# Minibinder design against a Glycomyces YbaB/EbfC protein

A phenylalanine in a loop near the target's N terminus marks this site, next to a stretch of helix rich in aliphatic side chains. The target is a YbaB/EbfC DNA-binding family protein from Glycomyces, and the binder has 73 residues. However reasonable they look, all structures and binding effects here are computed, not measured.

Target sequence: MDAVNGFPPDIEAFRFEPPDDYEEKLQQGYELLEFWPHDEMYENDKAVLDMTPSRAAIEAVNADLERAQELIREMQQARYRGQDEYGTSMVTMNFAGEMIGLEFSTDAVRMGNRELGEAIREAWQYAKEAQLEDTDRLNRIAGGMGGGVR

Starting binder: MVLFLLVEFFSAASKAAEDGSDDSIDEAFEIYIKVKKKLREAGGYDGVVDFIDRYFPLFLFFRINNDDDDDDD

Folding the sequences together gives this model.
């Protein structure tokens, strides 16, 4: 197995779950901050609170995360097959463009080395064309990610 | 491929969350910058750049810097 297939197993580890009282705790932070002088420390602490994301922004990131995970899983499971004109050889390729399978018909045993080599090259070319076409599709879908509530 | 870049980014974030060390956090930040650069060079992935720009601060906030005042050691 290559490193691309080693995606972390627990999607829950990447999600962000603000507690039910998230907004209340944020409001309490602002209230506590106003007990102190409005000095440089106050301004720094207020900036941190002001940068705190809304629940909607967090949920939008979680939704984009789920979509990214779905695309990555689809990529990892993708298989592309190609055959030569006579069906003598069949190449199987993964999303990374690696040949992971090579199969021959019984007729292959009667071919010379040059003929068999050309059959494999043709099968590989068709598998590669399918792989490139689906890569273009997945890249376009990925390019549409990032639409969310700000 | 953009999906490989995302796998690299999430793997670095996962490692930093597990280790919690300053070195692992610095490494995740370096990979975050590298991945953005490659996405910008490829073109057409501004939405993906925007996504990881929104994700990384949340990751820092919730996974790395999620110490509250009740958790003193």
């Amino acid at each position: 197995m290559d490193a691309v297939n080693g995606f972390p197993p627990d999607i829950e580890a990447f999600r962000f779950e603000p507690p039910d009282d998230y907004e209340e705790k944020l409001q309490q932070g602002y209230e506590l901050l106003e007990f102190w002088p409005h000095d440089e420390m106050y301004e720094n602490d207020k900036a941190v609170l002001d940068m705190t994301p809304s629940r909607a922004a967090i949920e939008a990131v979680n939704a984009d995360l789920e979509r990214a995970q779905e695309l990555i899983r689809e990529m990892q499971q993708a298989r592309y097959r190609g055959q030569d004109e006579y069906g003598t050889s069949m190449v199987t390729m993964n999303f990374a463009g690696e040949m992971i399978g090579l199969e021959f018909s019984t007729d292959a045993v009667r071919m010379g080395n040059r003929e068999l080599g050309e059959a494999i090259r043709e099968a590989w070319q068709y598998a590669k064309e399918a792989q490139l076409e689906d890569t273009d599709r997945l890249n376009r879908i990925a390019g549409g990610m990032g639409g969310g509530v700000r | 491929m953009v999906l490989f870049l995302l796998v690299e980014f999430f793997s670095a974030a996962s490692k930093a969350a597990e280790d919690g060390s300053d070195d692992s956090i610095d490494e995740a930040f370096e990979i975050y910058i590298k991945v953005k650069k490659k996405l910008r060079e490829a073109g057409g992935y501004d939405g993906v750049v925007d996504f990881i720009d929104r994700y990384f601060p949340l990751f820092l906030f919730f996974r790395i810097n999620n110490d509250d005042d009740d958790d003193d050691d």

Each round changes binder residues in the running best, initially the starting design, and is compared with it.

Round 1. Leu3Tyr changes a first-helix residue lying against target Leu71 and Met75, and Phe51Lys a third-helix ring against target Asp64 and Leu65. The variant ranks far worse, with no reliable placement on the target. Tyrosine may crowd its patch, while lysine puts a charge where a ring covered a leucine.

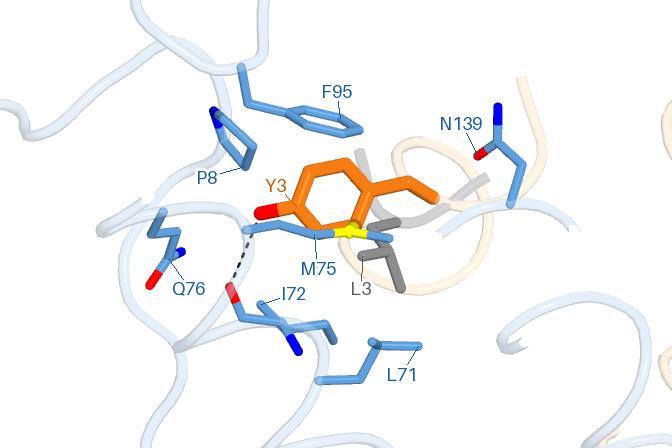
Leu3Tyr near target Leu71 and Met75, with the old side chain gray, the new one orange and target residues blue. Dashes in these pictures mark polar contacts in a single prediction; the text counts only contacts that most of the models share.

Round 2. Met1Glu replaces the terminal residue touching target Phe95, Thr135 and Asn139. Arg54Val removes a third-helix side chain that meets target Val61 and forms a salt bridge with Asp64. This is a much poorer predicted binder, and its position is uncertain. Losing the salt bridge or charging a largely nonpolar contact could each be responsible.

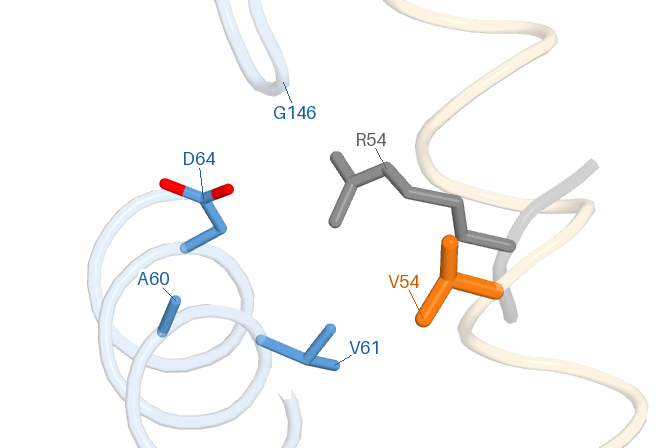
Arg54Val near target Val61 and Asp64.

Round 3. Val2Gln alters a contact with target Asn139, and Arg63Tyr a third-helix residue hydrogen-bonded to the target backbone at Ala13 and Arg15. The pair ranks worse. Gln2 makes no lasting contact, while Tyr63 keeps the Arg15 bond and meets target Phe14 and Phe16. Binder Ser14 and Tyr45 lose contacts and binder Glu18 approaches target Glu12, so repulsion may add to the cost.

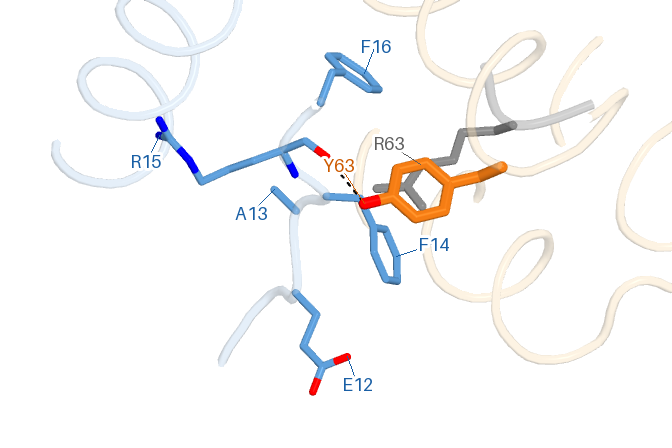
Arg63Tyr beside target Ala13, Phe14, Arg15 and Phe16.

Round 4. Ala13Val changes a first-helix residue with no regular partner, and Phe61Leu a third-helix ring that only grazes target Thr52. The result is a better predicted binder and becomes the running best. Val13 still has no partner, but Leu61 rests on target Pro53 and binder Phe62 reaches target Pro18. The smaller leucine may let the helix settle closer, though neither change is tested alone.

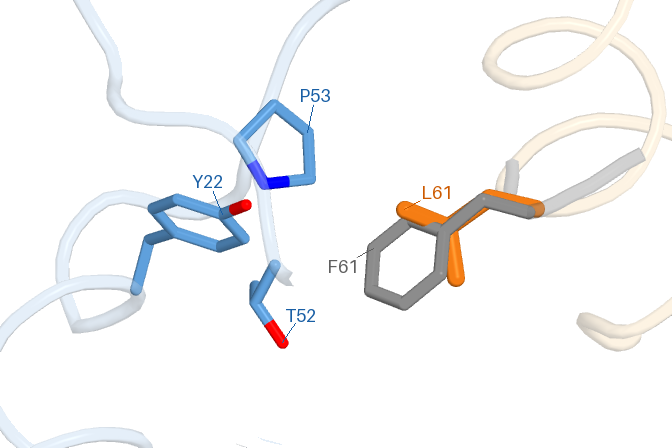
Phe61Leu near target Thr52 and Pro53.

Round 5. Phe10Ala trims a first-helix ring touching target Phe14 and Leu65, and Arg54Asn shortens the partner of target Val61 and Asp64. The design ranks much worse and finds no dependable binding position. Alanine probably leaves a hydrophobic gap, and asparagine cannot form a salt bridge.

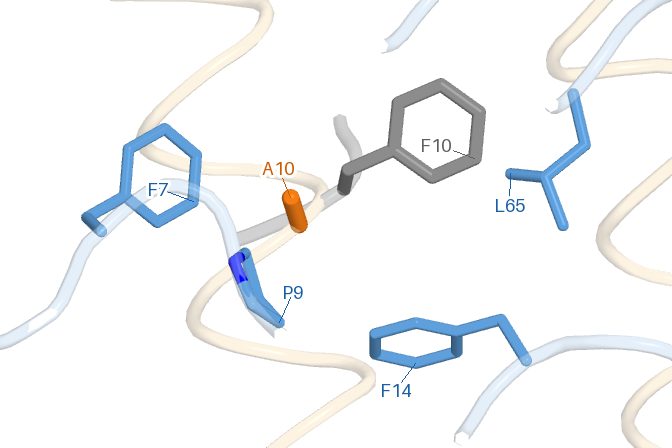
Phe10Ala near target Phe14 and Leu65.

Round 6. Val48Pro changes a third-helix residue in light contact with target Ala142 and Met145. Phe51Leu shrinks the ring covering target Asp64, Leu65 and Ala68. Predicted binding is poorer. Pro48 meets target Ala142 and Gly143, but Leu51 keeps only Asp64, and binder Phe59 and Phe62 each lose a contact. Leucine seems too small to cover this surface, and proline may disturb the helix.

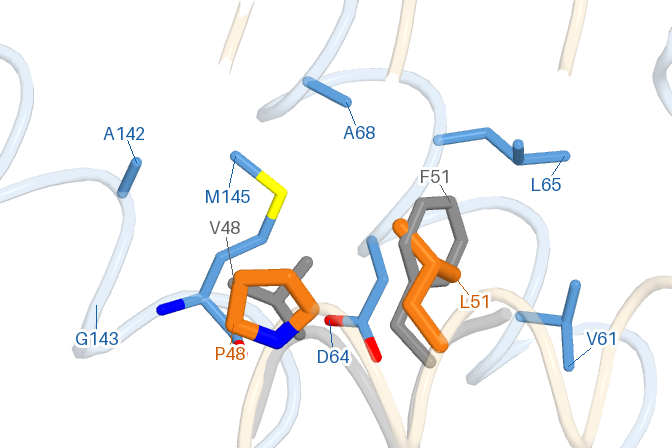
Phe51Leu and Val48Pro near target Asp64, Leu65, Ala68 and Ala142.

Round 7. Leu6Ile alters a first-helix residue that skims target Ala68, Ile72 and Met145. Leu58Arg replaces a third-helix residue nestled among target Phe16, Pro53, Ile58 and Val61. The variant ranks far worse, without a trustworthy model of the complex. A charge in that nonpolar pocket is the likelier cause.

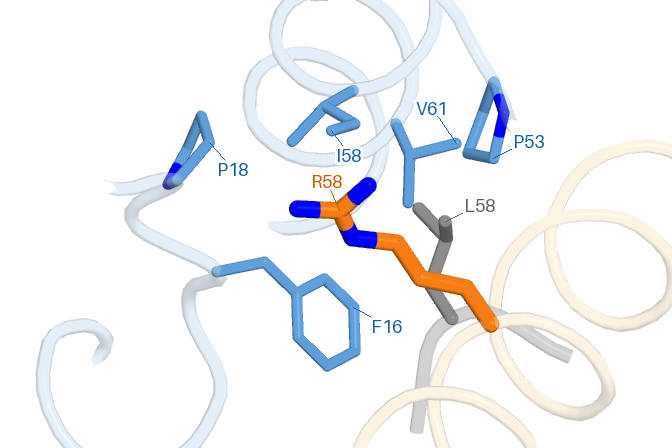
Leu58Arg laid onto the earlier design's pose, among target Phe16, Pro53, Ile58 and Val61.

Round 8. Tyr55Ile changes a third-helix residue that hydrogen-bonds to the target's Phe14 backbone and touches Phe14, Phe16, Val61 and Leu65. Arg63Trp replaces the residue bonded to the target's Ala13 backbone. Together they give a poorer predicted binder. Ile55 keeps three neighbours and Trp63 lies against target Phe14 and Phe16, but both hydrogen bonds vanish. Nonpolar contact apparently does not make up for them.

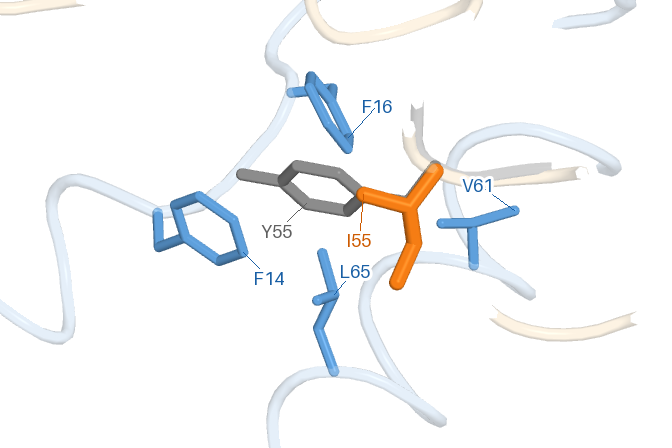
Tyr55Ile near target Phe14, Phe16, Val61 and Leu65.

Round 9. Val2Met changes a residue touching target Ala142, with a backbone hydrogen bond to Asn139. Phe10Ile replaces the ring against target Phe14 and Leu65, and Gly47Glu a third-helix residue brushing target Met145 to Gly147. This combination ranks worse. Met2 loses the hydrogen bond, Ile10 trades its partners for target Ile11, and Glu47 meets target Gly146 and Gly147. The cost cannot be assigned to one change.

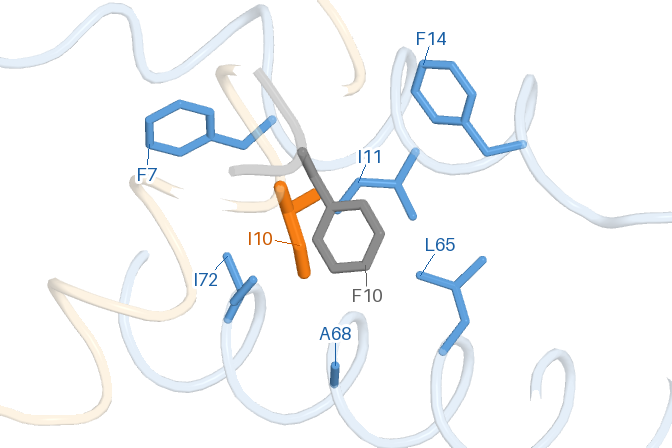
Phe10Ile near target Ile11, Phe14 and Leu65.

Round 10. Leu6Gln makes the light contact with target Ala68, Ile72 and Met145 polar, and Leu58Phe enlarges the residue among target Phe16, Pro53, Ile58 and Val61. A much poorer predicted binder results, with no convincing docked position. The pocket may be too tight for a ring, although glutamine could also hurt.

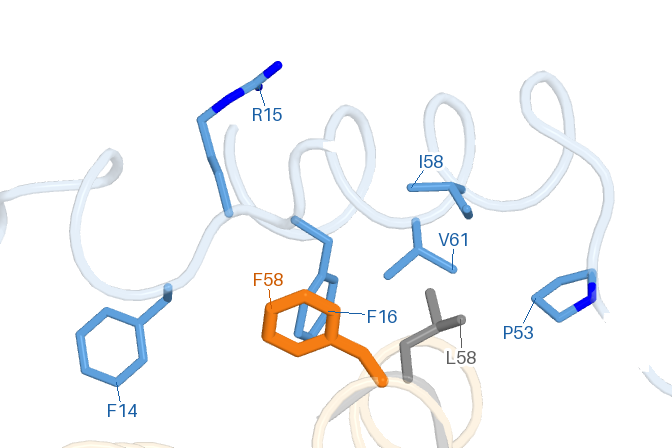
Leu58Phe laid onto the earlier design's pose, near target Phe16, Pro53, Ile58 and Val61.

Round 11. Phe62Leu replaces a third-helix ring on target Phe16, Pro18 and Ile58, and Arg63Met the hydrogen-bond partner of target Ala13. The design ranks worse. Neither new residue holds a contact, and binder Tyr55 loses its bond to target Phe14. A flat ring at position 62 may help keep the target's loop in place.

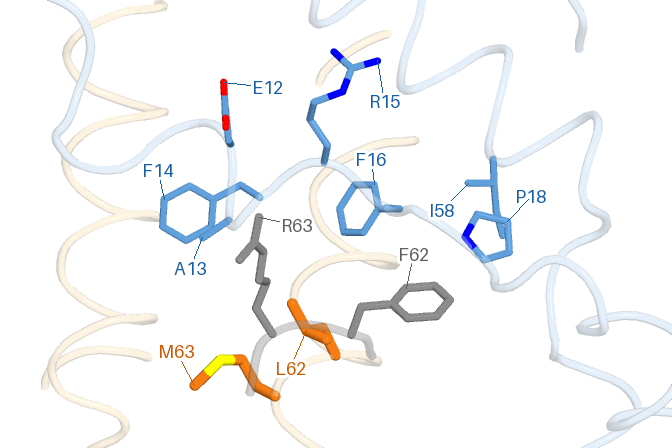
Phe62Leu and Arg63Met near target Ala13, Phe16, Pro18 and Ile58.

Round 12. Leu58Ile reshapes the residue among target Phe16, Pro53, Ile58 and Val61, while Arg63His again changes the partner of target Ala13. The ranking is about the same, and the running best stays. The isoleucine keeps all four contacts, whereas His63 makes none that persist. The pocket seems to accept either aliphatic isomer, and the arginine's hydrogen bond looks dispensable.

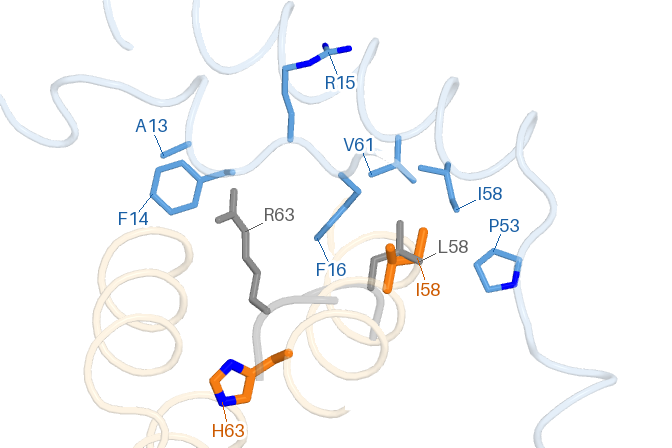
Leu58Ile and Arg63His near target Ala13, Phe16, Pro53, Ile58 and Val61.

Round 13. Phe51Val cuts back the ring over target Asp64, Leu65 and Ala68, and Leu58Arg changes the residue in the pocket around target Pro53. The variant is a far poorer predicted binder and cannot be placed with confidence. As in rounds 6 and 7, reduced coverage and a buried charge are plausible reasons.

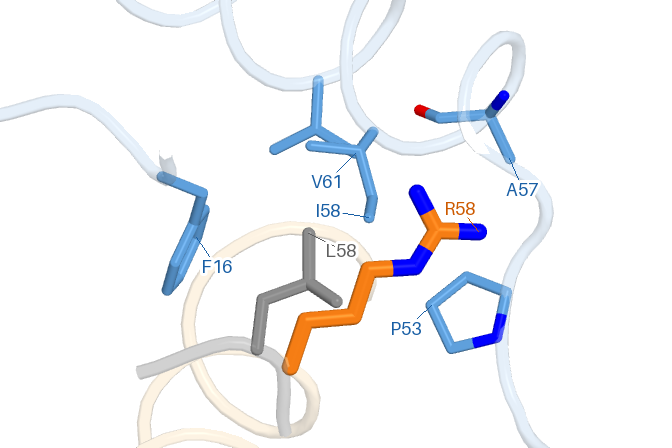
Leu58Arg among target Phe16, Pro53, Ile58 and Val61.

Round 14. Val7Tyr enlarges a first-helix residue touching only target Ile72, and Phe62His changes the ring on target Phe16, Pro18 and Ile58. The pair ranks better and is carried forward. Tyr7 keeps Ile72, adds target Pro8, Pro9 and Ile11, and hydrogen-bonds to the Pro9 backbone. His62 sits against target Phe14 and Phe16. Tyrosine's reach from the target's helix to its loop probably helps, though the two changes are not separated.

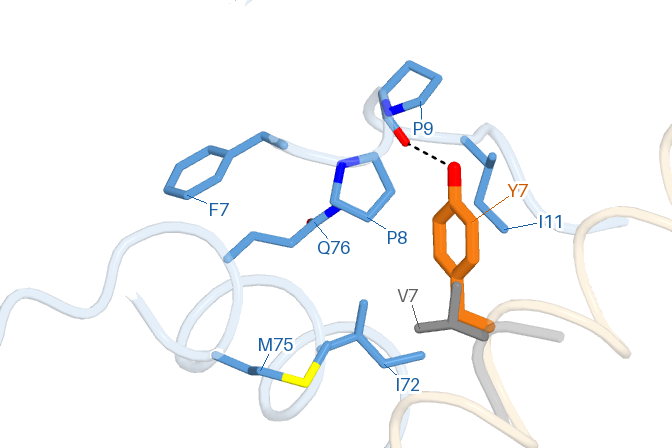
Val7Tyr near target Pro8, Pro9, Ile11 and Ile72.

Round 15. Leu3Ile alters the residue against target Leu71, Ile72, Met75 and Leu138. Tyr55Trp enlarges the ring that touches target Phe14, Val61 and Leu65 and bonds to the Phe14 backbone. The design ranks far worse, and its placement is unreliable. Tryptophan, bulkier and lacking the hydroxyl, is the more obvious suspect.

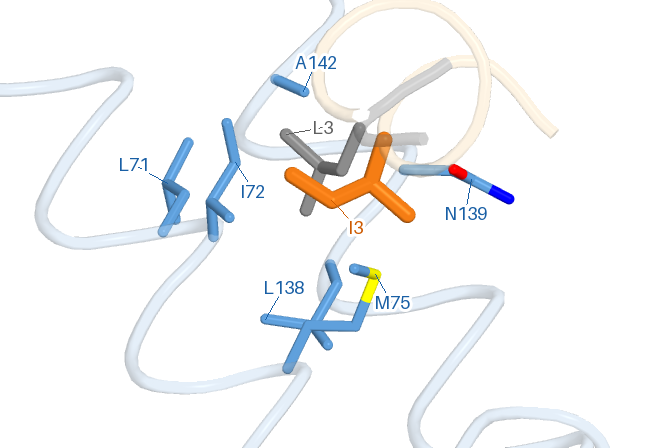
Leu3Ile near target Leu71, Ile72, Met75 and Leu138.

Round 16. In the third helix, Phe59Trp enlarges a ring on target Phe14, and Asn65Val changes a residue grazing target Phe16. Predicted binding is much poorer. Trp59 only brushes Phe14 and Val65 has no stable partner, while binder Leu3, Phe10 and Ser14 each lose a contact. Losses so far away suggest that the whole binder shifts.

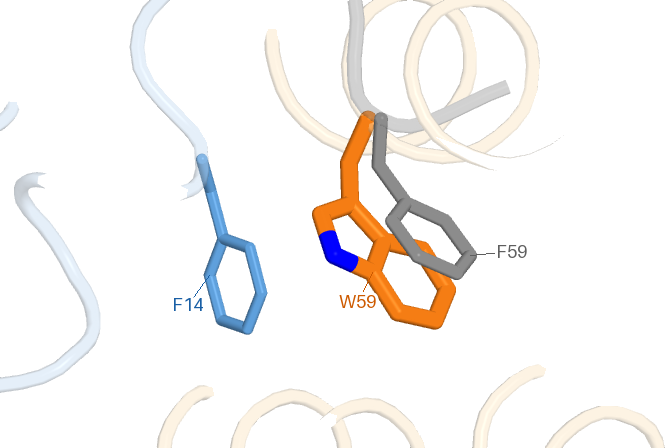
Phe59Trp beside target Phe14.

Round 17. Leu3Phe puts a ring against target Leu71, Ile72, Met75 and Leu138. Ser14Leu replaces a first-helix residue hydrogen-bonded to the target backbone at Glu12 and Phe14. The variant ranks much worse, with no credible bound arrangement. Position 3 may lack room for a ring, as in round 1, and leucine's side chain cannot hydrogen-bond.

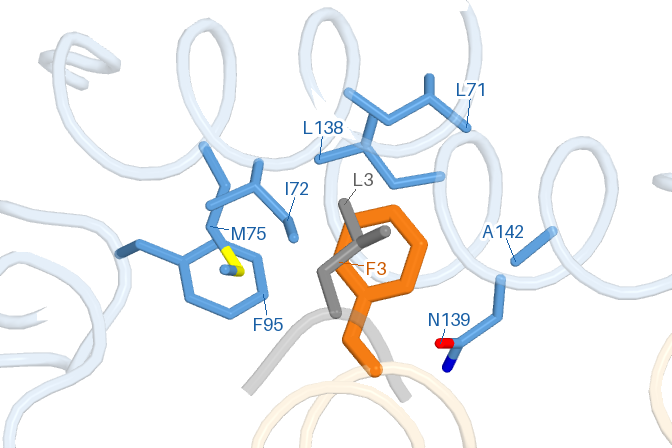
Leu3Phe near target Leu71, Ile72, Met75 and Leu138.

Round 18. Val2Leu changes the neighbour of target Asn139, Tyr55Asp the ring on target Phe14, Val61 and Leu65, and His62Asn the ring on target Phe14 and Phe16. The outcome is a far poorer predicted binder whose position is unresolved. Removing two rings and placing a negative charge on nonpolar surface probably explains it.

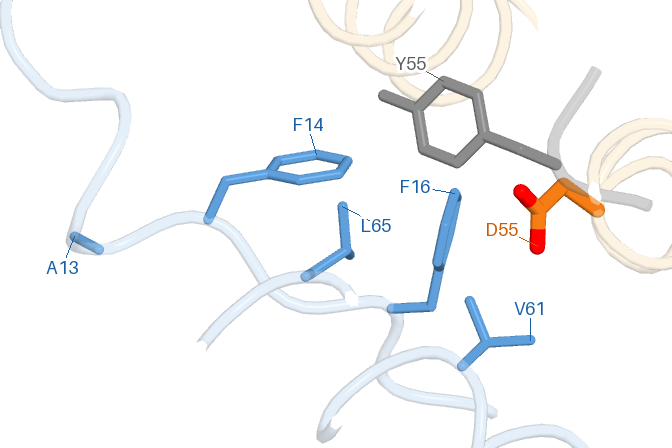
Tyr55Asp near target Phe14, Val61 and Leu65.

Round 19. Leu3Val shortens the residue against target Leu71, Ile72, Met75 and Leu138. Phe10Ile replaces a ring now touching target Ile11, Ala13, Leu65, Ala68 and Ile72, and Ile64Arg changes a third-helix residue with no regular partner. The design ranks better and becomes the running best. Val3 keeps all four contacts, Ile10 keeps Ala13 and Leu65, and Arg64 just reaches target Val48. Binder Val2 regains the backbone bond to target Asn139 that it lost in round 14, so smaller side chains may let the first helix sit closer. Phe10Ile also featured in the poorer round 9, so it earns no separate credit.

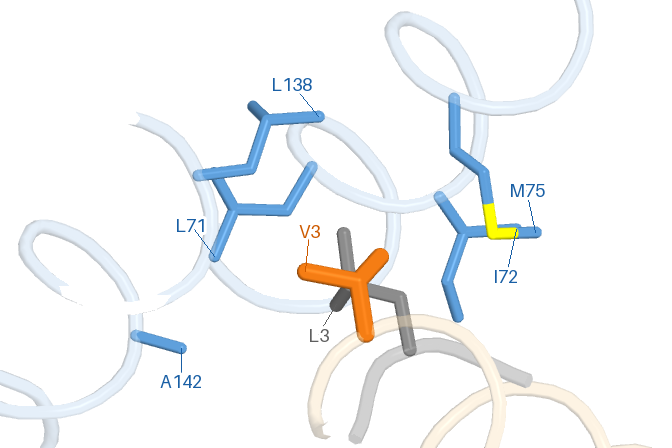
Leu3Val near target Leu71, Ile72, Met75 and Leu138.

The round 19 design is the best overall. It carries Leu3Val, Val7Tyr, Phe10Ile, Ala13Val, Phe61Leu, Phe62His and Ile64Arg, and ranks far better than the start, with a confidently modelled interface.

Final binder: MVVFLLYEFISAVSKAAEDGSDDSIDEAFEIYIKVKKKLREAGGYDGVVDFIDRYFPLFLLHRRNNDDDDDDD

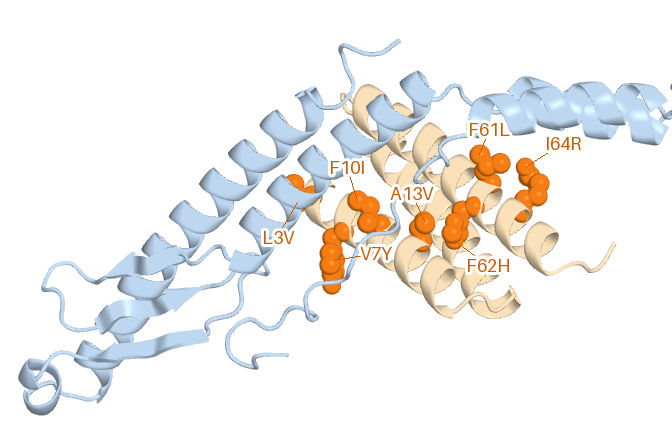
The final complex, with the target pale blue, the binder pale orange and side chains that differ from the start as orange spheres.

The predictions favor a mostly hydrophobic face on the binder's first and third helices, with a few hydrogen bonds to the target's backbone. Because changes always came in groups, each positional preference is an inference.

On the first helix, they favor a compact aliphatic residue at position 3 against target Leu71, Ile72, Met75 and Leu138, and tyrosine at 7 spanning target Ile72 and the N-terminal loop. Position 10 appears to need more bulk than alanine, and Val2 and Ser14 provide hydrogen bonds.

On the third helix, they favor phenylalanine at 51 over target Leu65, tyrosine at 55 bonded to the target's Phe14 backbone, and leucine or isoleucine at 58 in the pocket around target Pro53. Phe59 and a ring at 62 cover target Phe14 and Phe16. Arg54 is worth keeping, although its salt bridge is absent from the final model.

The predictions disfavor rings at 3 and 58, charges at 51, 55 and 58, smaller side chains at 51, and tryptophan at 55 or 59.